The target is a toprim domain-containing protein from Bacilli, or possibly one domain of it: LSVKRHLHFCSICGNITEEDPCEICRNLSRDGSVILVVEEPKDVMAMEKMREYHGLYHVLHGVLSPMEGTGPEDINISSLLQRLHDAEVKEVIIPTNATT

The starting binder is a nanobody (VHH) of 121 residues: QVQLVESGGGSVQAGGSLRLSCAASGVTVGKYPMGWFRQAPGKQREFVAAIHSYRDYAYYADSVKGRFTITRDNAKNTMYLQMDSLKPEDTAVYYCNANIRRSDSPLESYWGQGTQVTVSS

Structure prediction before any mutation:
Amino acid sequence: LSVKRHLHFCSICGNITEEDPCEICRNLSRDGSVILVVEEPKDVMAMEKMREYHGLYHVLHGVLSPMEGTGPEDINISSLLQRLHDAEVKEVIIPTNATT
Amino acid sequence: QVQLVESGGGSVQAGGSLRLSCAASGVTVGKYPMGWFRQAPGKQREFVAAIHSYRDYAYYADSVKGRFTITRDNAKNTMYLQMDSLKPEDTAVYYCNANIRRSDSPLESYWGQGTQVTVSS
């Protein structure tokens, strides 16, 4: 049986990956008590290029927008809430007003 | 103080089975990702299996997938590695690991002292 890996969304954080969990979530040396919430997988790549962040990510695949009718159930929030319930998370970082 | 203690190692013939245990104290096993690593003589330590706190999602190195099963028993505060269809290349010292940040402390890596697994052909 020849098995080829292909792109999909990480079962834990929603990042785009050929692994499951992605290379970030599977890395036990990362600080799992800190989660940086981002809108899209490209934001993970941008932050990782700076090589300064050592926590985990959560990818929403969208933006909360009451004006456009986008609520929490329309983006990847329920899995974030389950992660916060299941794990000892001490810090959730939600960037505002710009990419930082 | 966090302590991890492995047990269950031993000698078996190829095709046999062993079950490793990692008993934890000073920490709640279910709240942190935990893993098994192994190191054969003259080789670097390699990842074997892990269990994530998120819904106890288990994942494995390709070399053991389908043969090893990682589980955790929160009532006993113990993680397990069931190893079936063992091969001589599985011979190594097996370590359990957790990386934990308590209160205001830095992230710290905790390792057990290891348990020897020997698989003869």

Residues are numbered sequentially along each chain, not by an antibody scheme. All structures here are computed, and every change in binding is a model's prediction rather than a laboratory measurement.

The site is built mostly from loops and helices of the target. One part runs from the helical residues Q82, R83, H85 and D86 into a loop carrying A87, E88 and K90. Another gathers the loop residues S11, I12, D20 and P21, the helical C25 and R26, and the loop from L28 to S33. The nanobody's CDR1 lies against the target's H85, A87 and E88, CDR2 spans both parts, and CDR3 meets the target's L28, D31 and S33.

Each mutant is made from the running best, initially the starting nanobody, and is compared with it.

## Mutant 1: R102L

R102L, in CDR3, scores far above the starting nanobody. The arginine only grazes the target's K90, and the leucine does the same, so no new contact accounts for the gain. A plausible reading is electrostatic: arginine puts a positive charge near a positive lysine, and a neutral leucine removes that repulsion. This mutant becomes the running best.

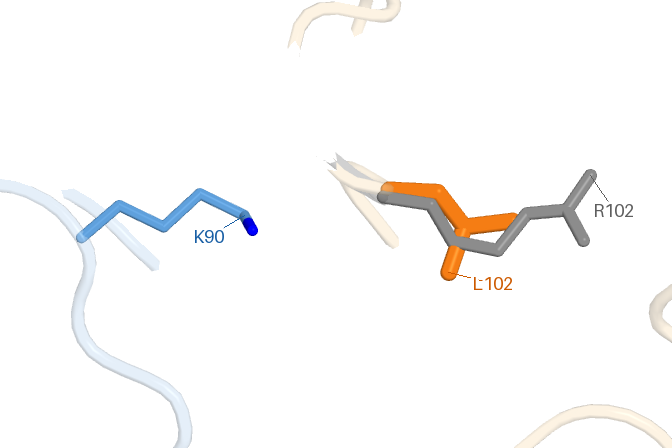
R102L beside the target's K90, with the old side chain in gray, the new one in orange and target residues in blue. Throughout, dashed lines are the polar contacts of just the one model drawn; the discussion ignores those that don't recur across predictions.

## Mutant 2: Y32S

Y32S, in CDR1, is predicted to bind much worse. The tyrosine rests against the target's E88, whereas the serine keeps no consistent contact with the target. Although glutamate ends in a charge, its methylene groups offer a surface that an aromatic ring can cover, and serine is probably too short to reach it. Y32 stays.

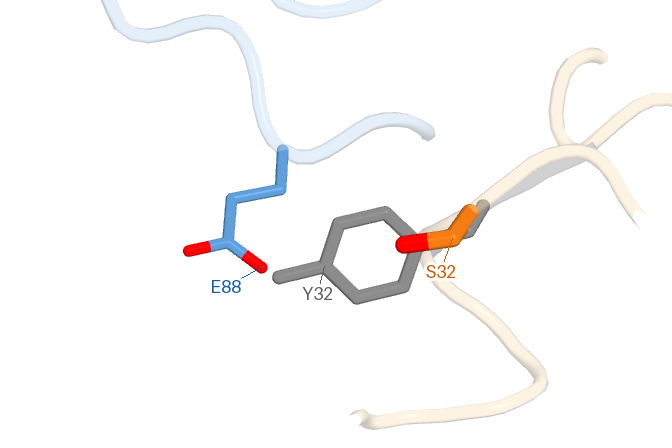
Y32S shown with the target's E88.

## Mutant 3: G30H

G30H, also in CDR1, is predicted to be harmless, scoring about level with the running best. Glycine and histidine alike make only glancing contact with the target's D86. The position seems to lie at the rim of the interface, where there is room for a ring but little for it to do. The substitution is not kept.

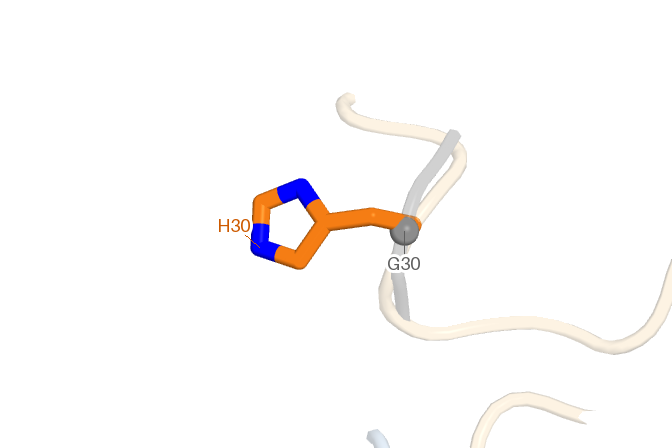
G30H in close-up, with no target residue near enough to be drawn.

## Mutant 4: S53G

With S53G, in CDR2, the nanobody is far less likely to bind, by the model. The serine sits against the target's A87, but the glycine mutant cannot be placed on the target with confidence, so its contacts cannot be read. Glycine removes the side chain and lets the backbone adopt many more shapes. Either effect could unsettle a loop whose next residues, Y54 and R55, also engage the target. The running best is unchanged.

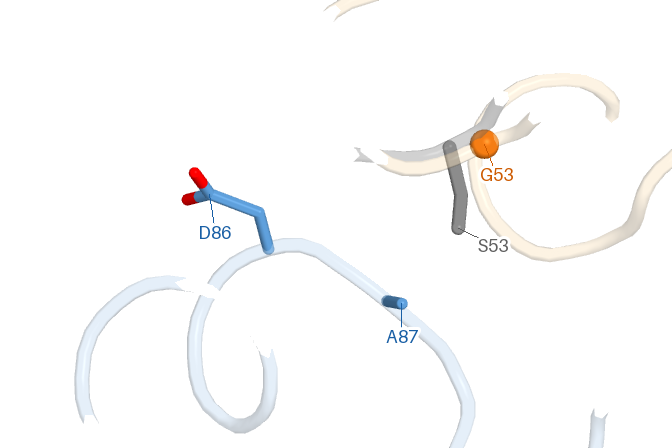
S53G alongside the target's D86 and A87.

## Mutant 5: H52L

H52L, the neighboring CDR2 position, is expected to hurt badly. The histidine packs against the target's I12. The leucine merely brushes I12, P21, C25 and L28, and although the binder's Y57 now reaches I12, that does not make up the loss.

These surroundings are largely nonpolar, so leucine might look like a natural fit. The result suggests that shape matters more here, with a flat ring seating itself where a branched chain does not. H52 is retained.

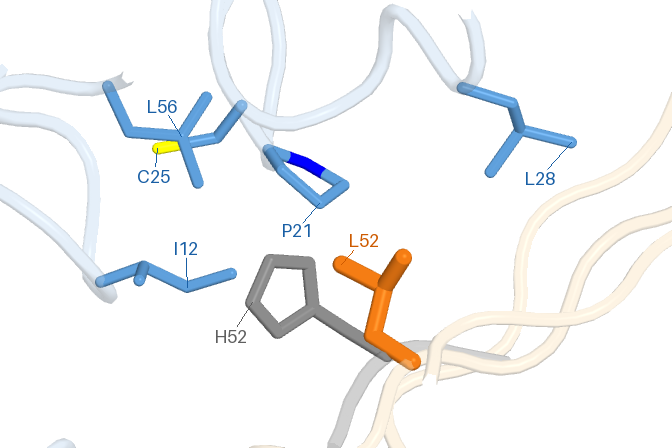
H52L among the target's I12, P21, C25, L28 and L56.

## Mutant 6: G30R

G30R, in CDR1, scores about the same as the running best. An arginine near the target's D86 could in principle form a salt bridge, but it only skims that residue, as the glycine does. Elsewhere the binder's P33 settles against the target's L28, with no net benefit. Opposite charges evidently need more than proximity to pay off, and the glycine stays.

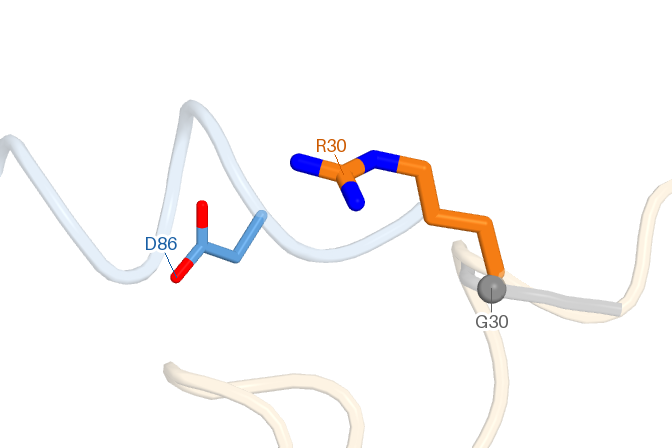
G30R near the target's D86.

## Mutant 7: P33G

P33G, in CDR1, is predicted to be helpful. Both proline and glycine are only marginally in touch with the target's L28, so the contacts do not explain the improvement. Proline restricts the backbone, and releasing it may let the adjacent K31 and Y32 of the binder sit more comfortably, though that is conjecture. The running best now carries R102L+P33G.

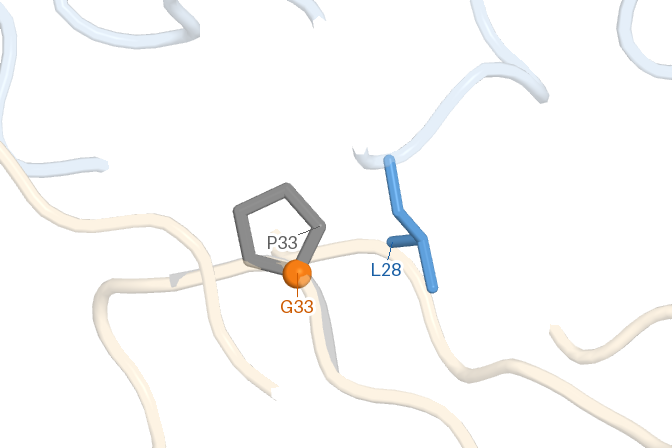
P33G next to the target's L28.

## Mutant 8: L102R

L102R, which restores the original CDR3 arginine, scores below the running best. The leucine lightly touches the target's K90, while the arginine holds no lasting contact with the target. This agrees with the first mutant and shows that the preference for leucine survives P33G. It again fits the idea that a positive charge is unwelcome near K90. The leucine is kept.

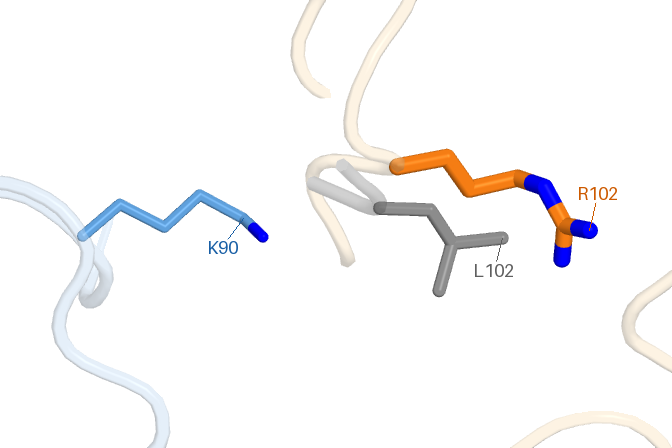
L102R shown with the target's K90.

## Mutant 9: S103E

S103E, the next position in CDR3, is expected neither to help nor to hurt. Serine and glutamate both remain at the fringe of the target's K90, and no salt bridge appears. If removing a positive charge helps at binder position 102, adding a negative one next door brings nothing further, perhaps because an exposed glutamate is already well served by water. S103 remains.

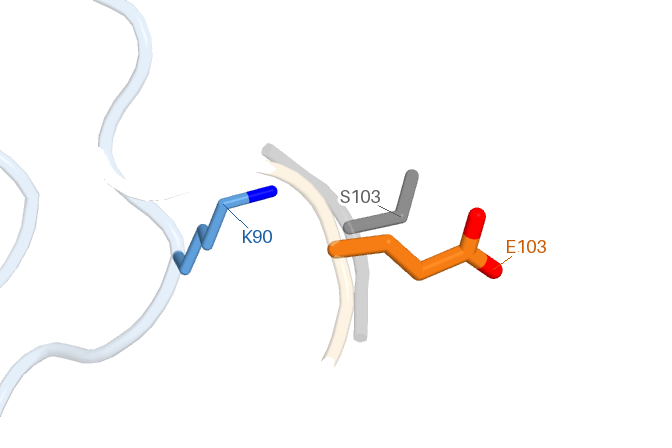
S103E near the target's K90.

## Mutant 10: S53P

S53P, in CDR2, is predicted to bind better. The proline packs against the target's A87, just as the serine does, so the partner is the same. Its ring, however, offers a nonpolar surface suited to an alanine methyl group, and it limits the backbone's freedom.

The order at this position is now proline, then serine, then glycine. That is consistent with a benefit from stiffening the loop, from better packing, or from both. The running best becomes R102L+P33G+S53P.

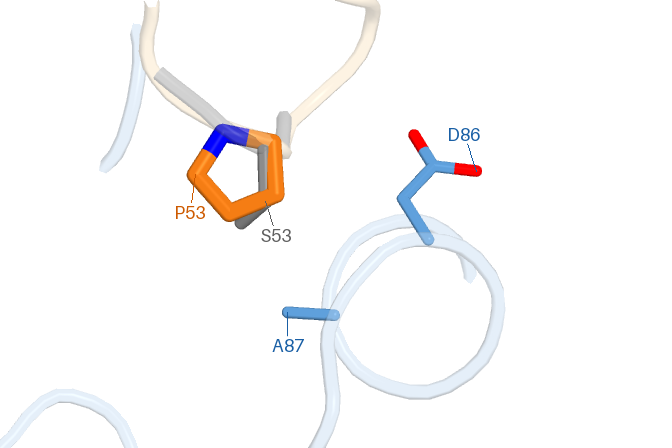
S53P alongside the target's D86 and A87.

## Mutant 11: L107Y

L107Y, in CDR3, scores far below the running best. The leucine lies against the target's D31, and with tyrosine the model finds no reliable arrangement of the complex. There are therefore no new contacts to interpret, but the larger, rigid ring may not fit the space beside this target loop. The substitution is dropped.

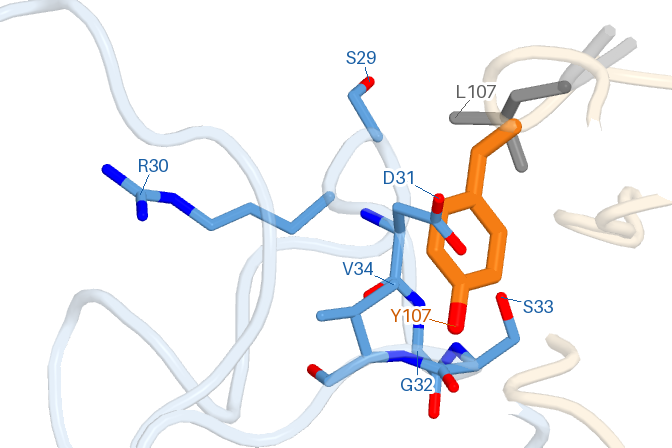
L107Y, superimposed on the earlier design's pose, with the target's loop residues S29 to S33 and the adjoining V34.

## Mutant 12: R101M

R101M, in CDR3, is predicted to be very harmful. The arginine forms a salt bridge with the target's D31, and the methionine mutant has no dependable pose. Methionine keeps a long, flexible chain but lacks the charge and hydrogen-bond donors, which suggests that the ion pair is an anchor.

The adjacent arginines of the starting nanobody thus behave very differently: R101 has an acidic partner, while R102 has only a lysine nearby. R101 stays.

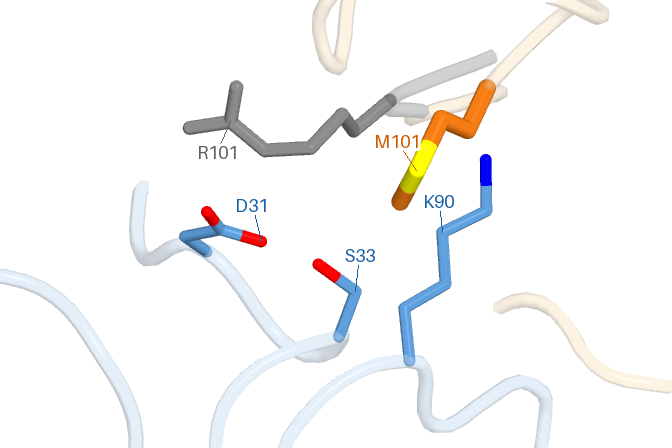
R101M with the target's D31, S33 and K90.

## Mutant 13: Y59E

Y59E, in CDR2, makes binding much less likely, by the model. The tyrosine packs against the target's P21 and R26 and hydrogen-bonds to the backbone of R26. The glutamate keeps only the packing on R26, and forms no salt bridge with it.

The effects spread through the loop. The binder's R55 loses its backbone hydrogen bond to the target's D86, and Y57 loses both its hydrogen bond and its packing with the target's D20. A new contact between the binder's H52 and the target's R26 does not compensate. Y59 appears to help position much of CDR2, and it is retained.

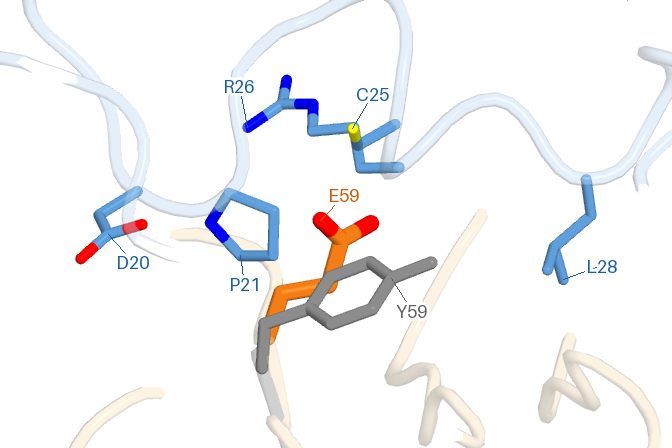
Y59E among the target's D20, P21, C25, R26 and L28.

## Mutant 14: L107E

L107E, in CDR3, is expected to hurt severely. The leucine's packing on the target's D31 gives way to a complex the model cannot place with any certainty. A carboxylate beside an aspartate could be repelled, but uncharged tyrosine also fares poorly here, so losing the leucine's fit may matter as much. The running best stands.

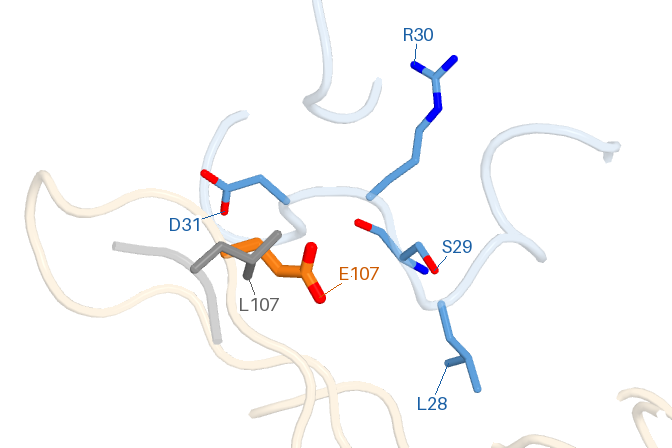
L107E, overlaid on the earlier design's pose, with the target's L28, S29, R30 and D31.

## Mutant 15: L107N

L107N, at the same CDR3 position, is predicted to bind far worse. The nanobody shifts on the target, and where leucine packs against the target's D31, asparagine only grazes R30 and D31. Asparagine is neutral and close to leucine in size, so neither bulk nor charge alone explains all the results here. The likeliest inference is that the position needs a nonpolar side chain of leucine's shape. L107 is kept.

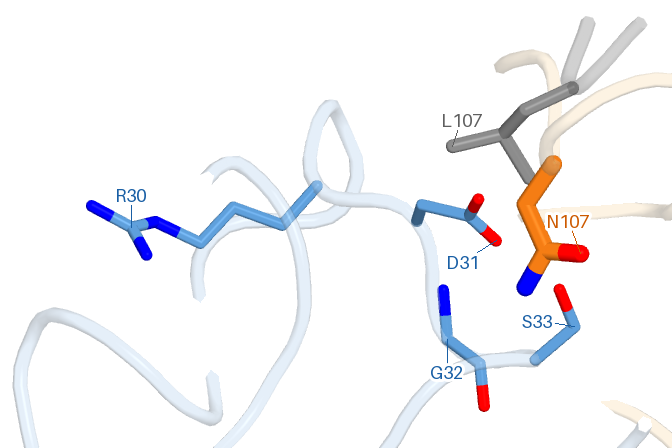
L107N with the target's R30, D31, G32 and S33, and the earlier binder superimposed on the mutant's pose.

## Mutant 16: K31P

K31P, in CDR1, scores below the running best. The proline preserves the lysine's packing on the target's A87 and E88, as well as the backbone-to-backbone hydrogen bond with E88. It loses the hydrogen bond to the backbone of the target's H85, which a proline side chain cannot donate. That loss is the simplest explanation, although added stiffness may contribute. The lysine stays.

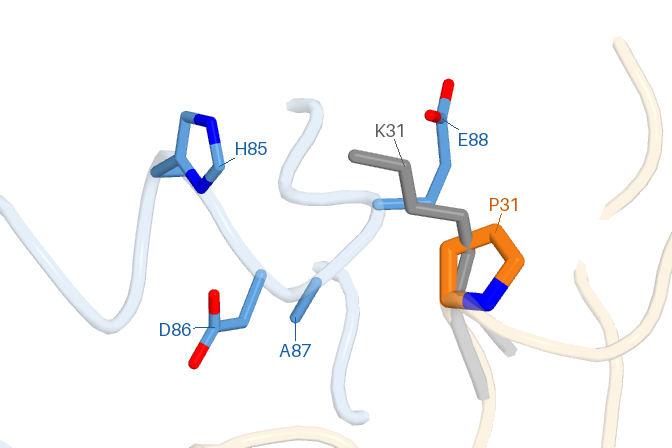
K31P beside the target's H85, D86, A87 and E88.

## The resulting design

The best design overall carries R102L+P33G+S53P: QVQLVESGGGSVQAGGSLRLSCAASGVTVGKYGMGWFRQAPGKQREFVAAIHPYRDYAYYADSVKGRFTITRDNAKNTMYLQMDSLKPEDTAVYYCNANIRLSDSPLESYWGQGTQVTVSS

It is predicted to bind far better than the starting nanobody, and its modelled interface is confident. The contacts are largely those of the start, so the gains seem to come from refining an existing fit.

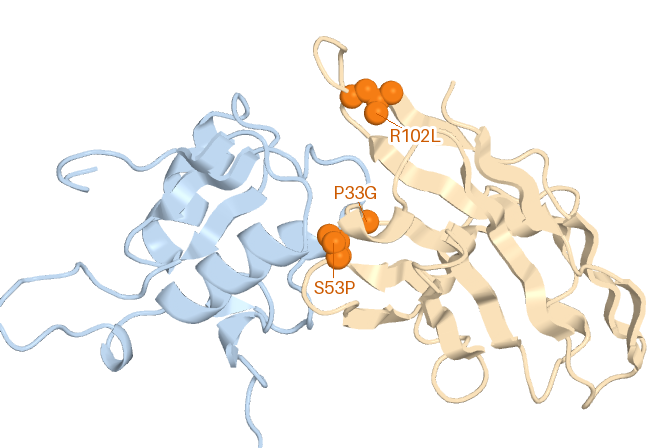
The whole final complex, with the target in pale blue, the binder in pale orange and the side chains that differ from the start as orange spheres.

## What this target wants

The predictions favor a binder that holds the target's D31 with an arginine at position 101 and a leucine at 107. In CDR2 they favor a histidine at 52 against the target's I12, a proline at 53 against A87, and a tyrosine at 59 against P21 and R26. In CDR1 they favor a tyrosine at 32 on the target's E88 and a lysine at 31 reaching the backbone of H85.

The binder's F37, A50 and N99 surround the target's L28, while Y54, R55 and Y57 complete the CDR2 surface. None of these is varied, so their importance rests on modelled contacts alone.

At the edges, the model prefers leucine to arginine at binder position 102 and glycine to proline at 33, and it is indifferent to the substitutions tried at 30 and 103. It disfavors replacing the packed rings at 32, 52 and 59, removing the charge at 101, and putting tyrosine, glutamate or asparagine at 107. Backbone changes must be judged position by position: proline is predicted to help at 53 but hurt at 31, and glycine to help at 33 but hurt at 53.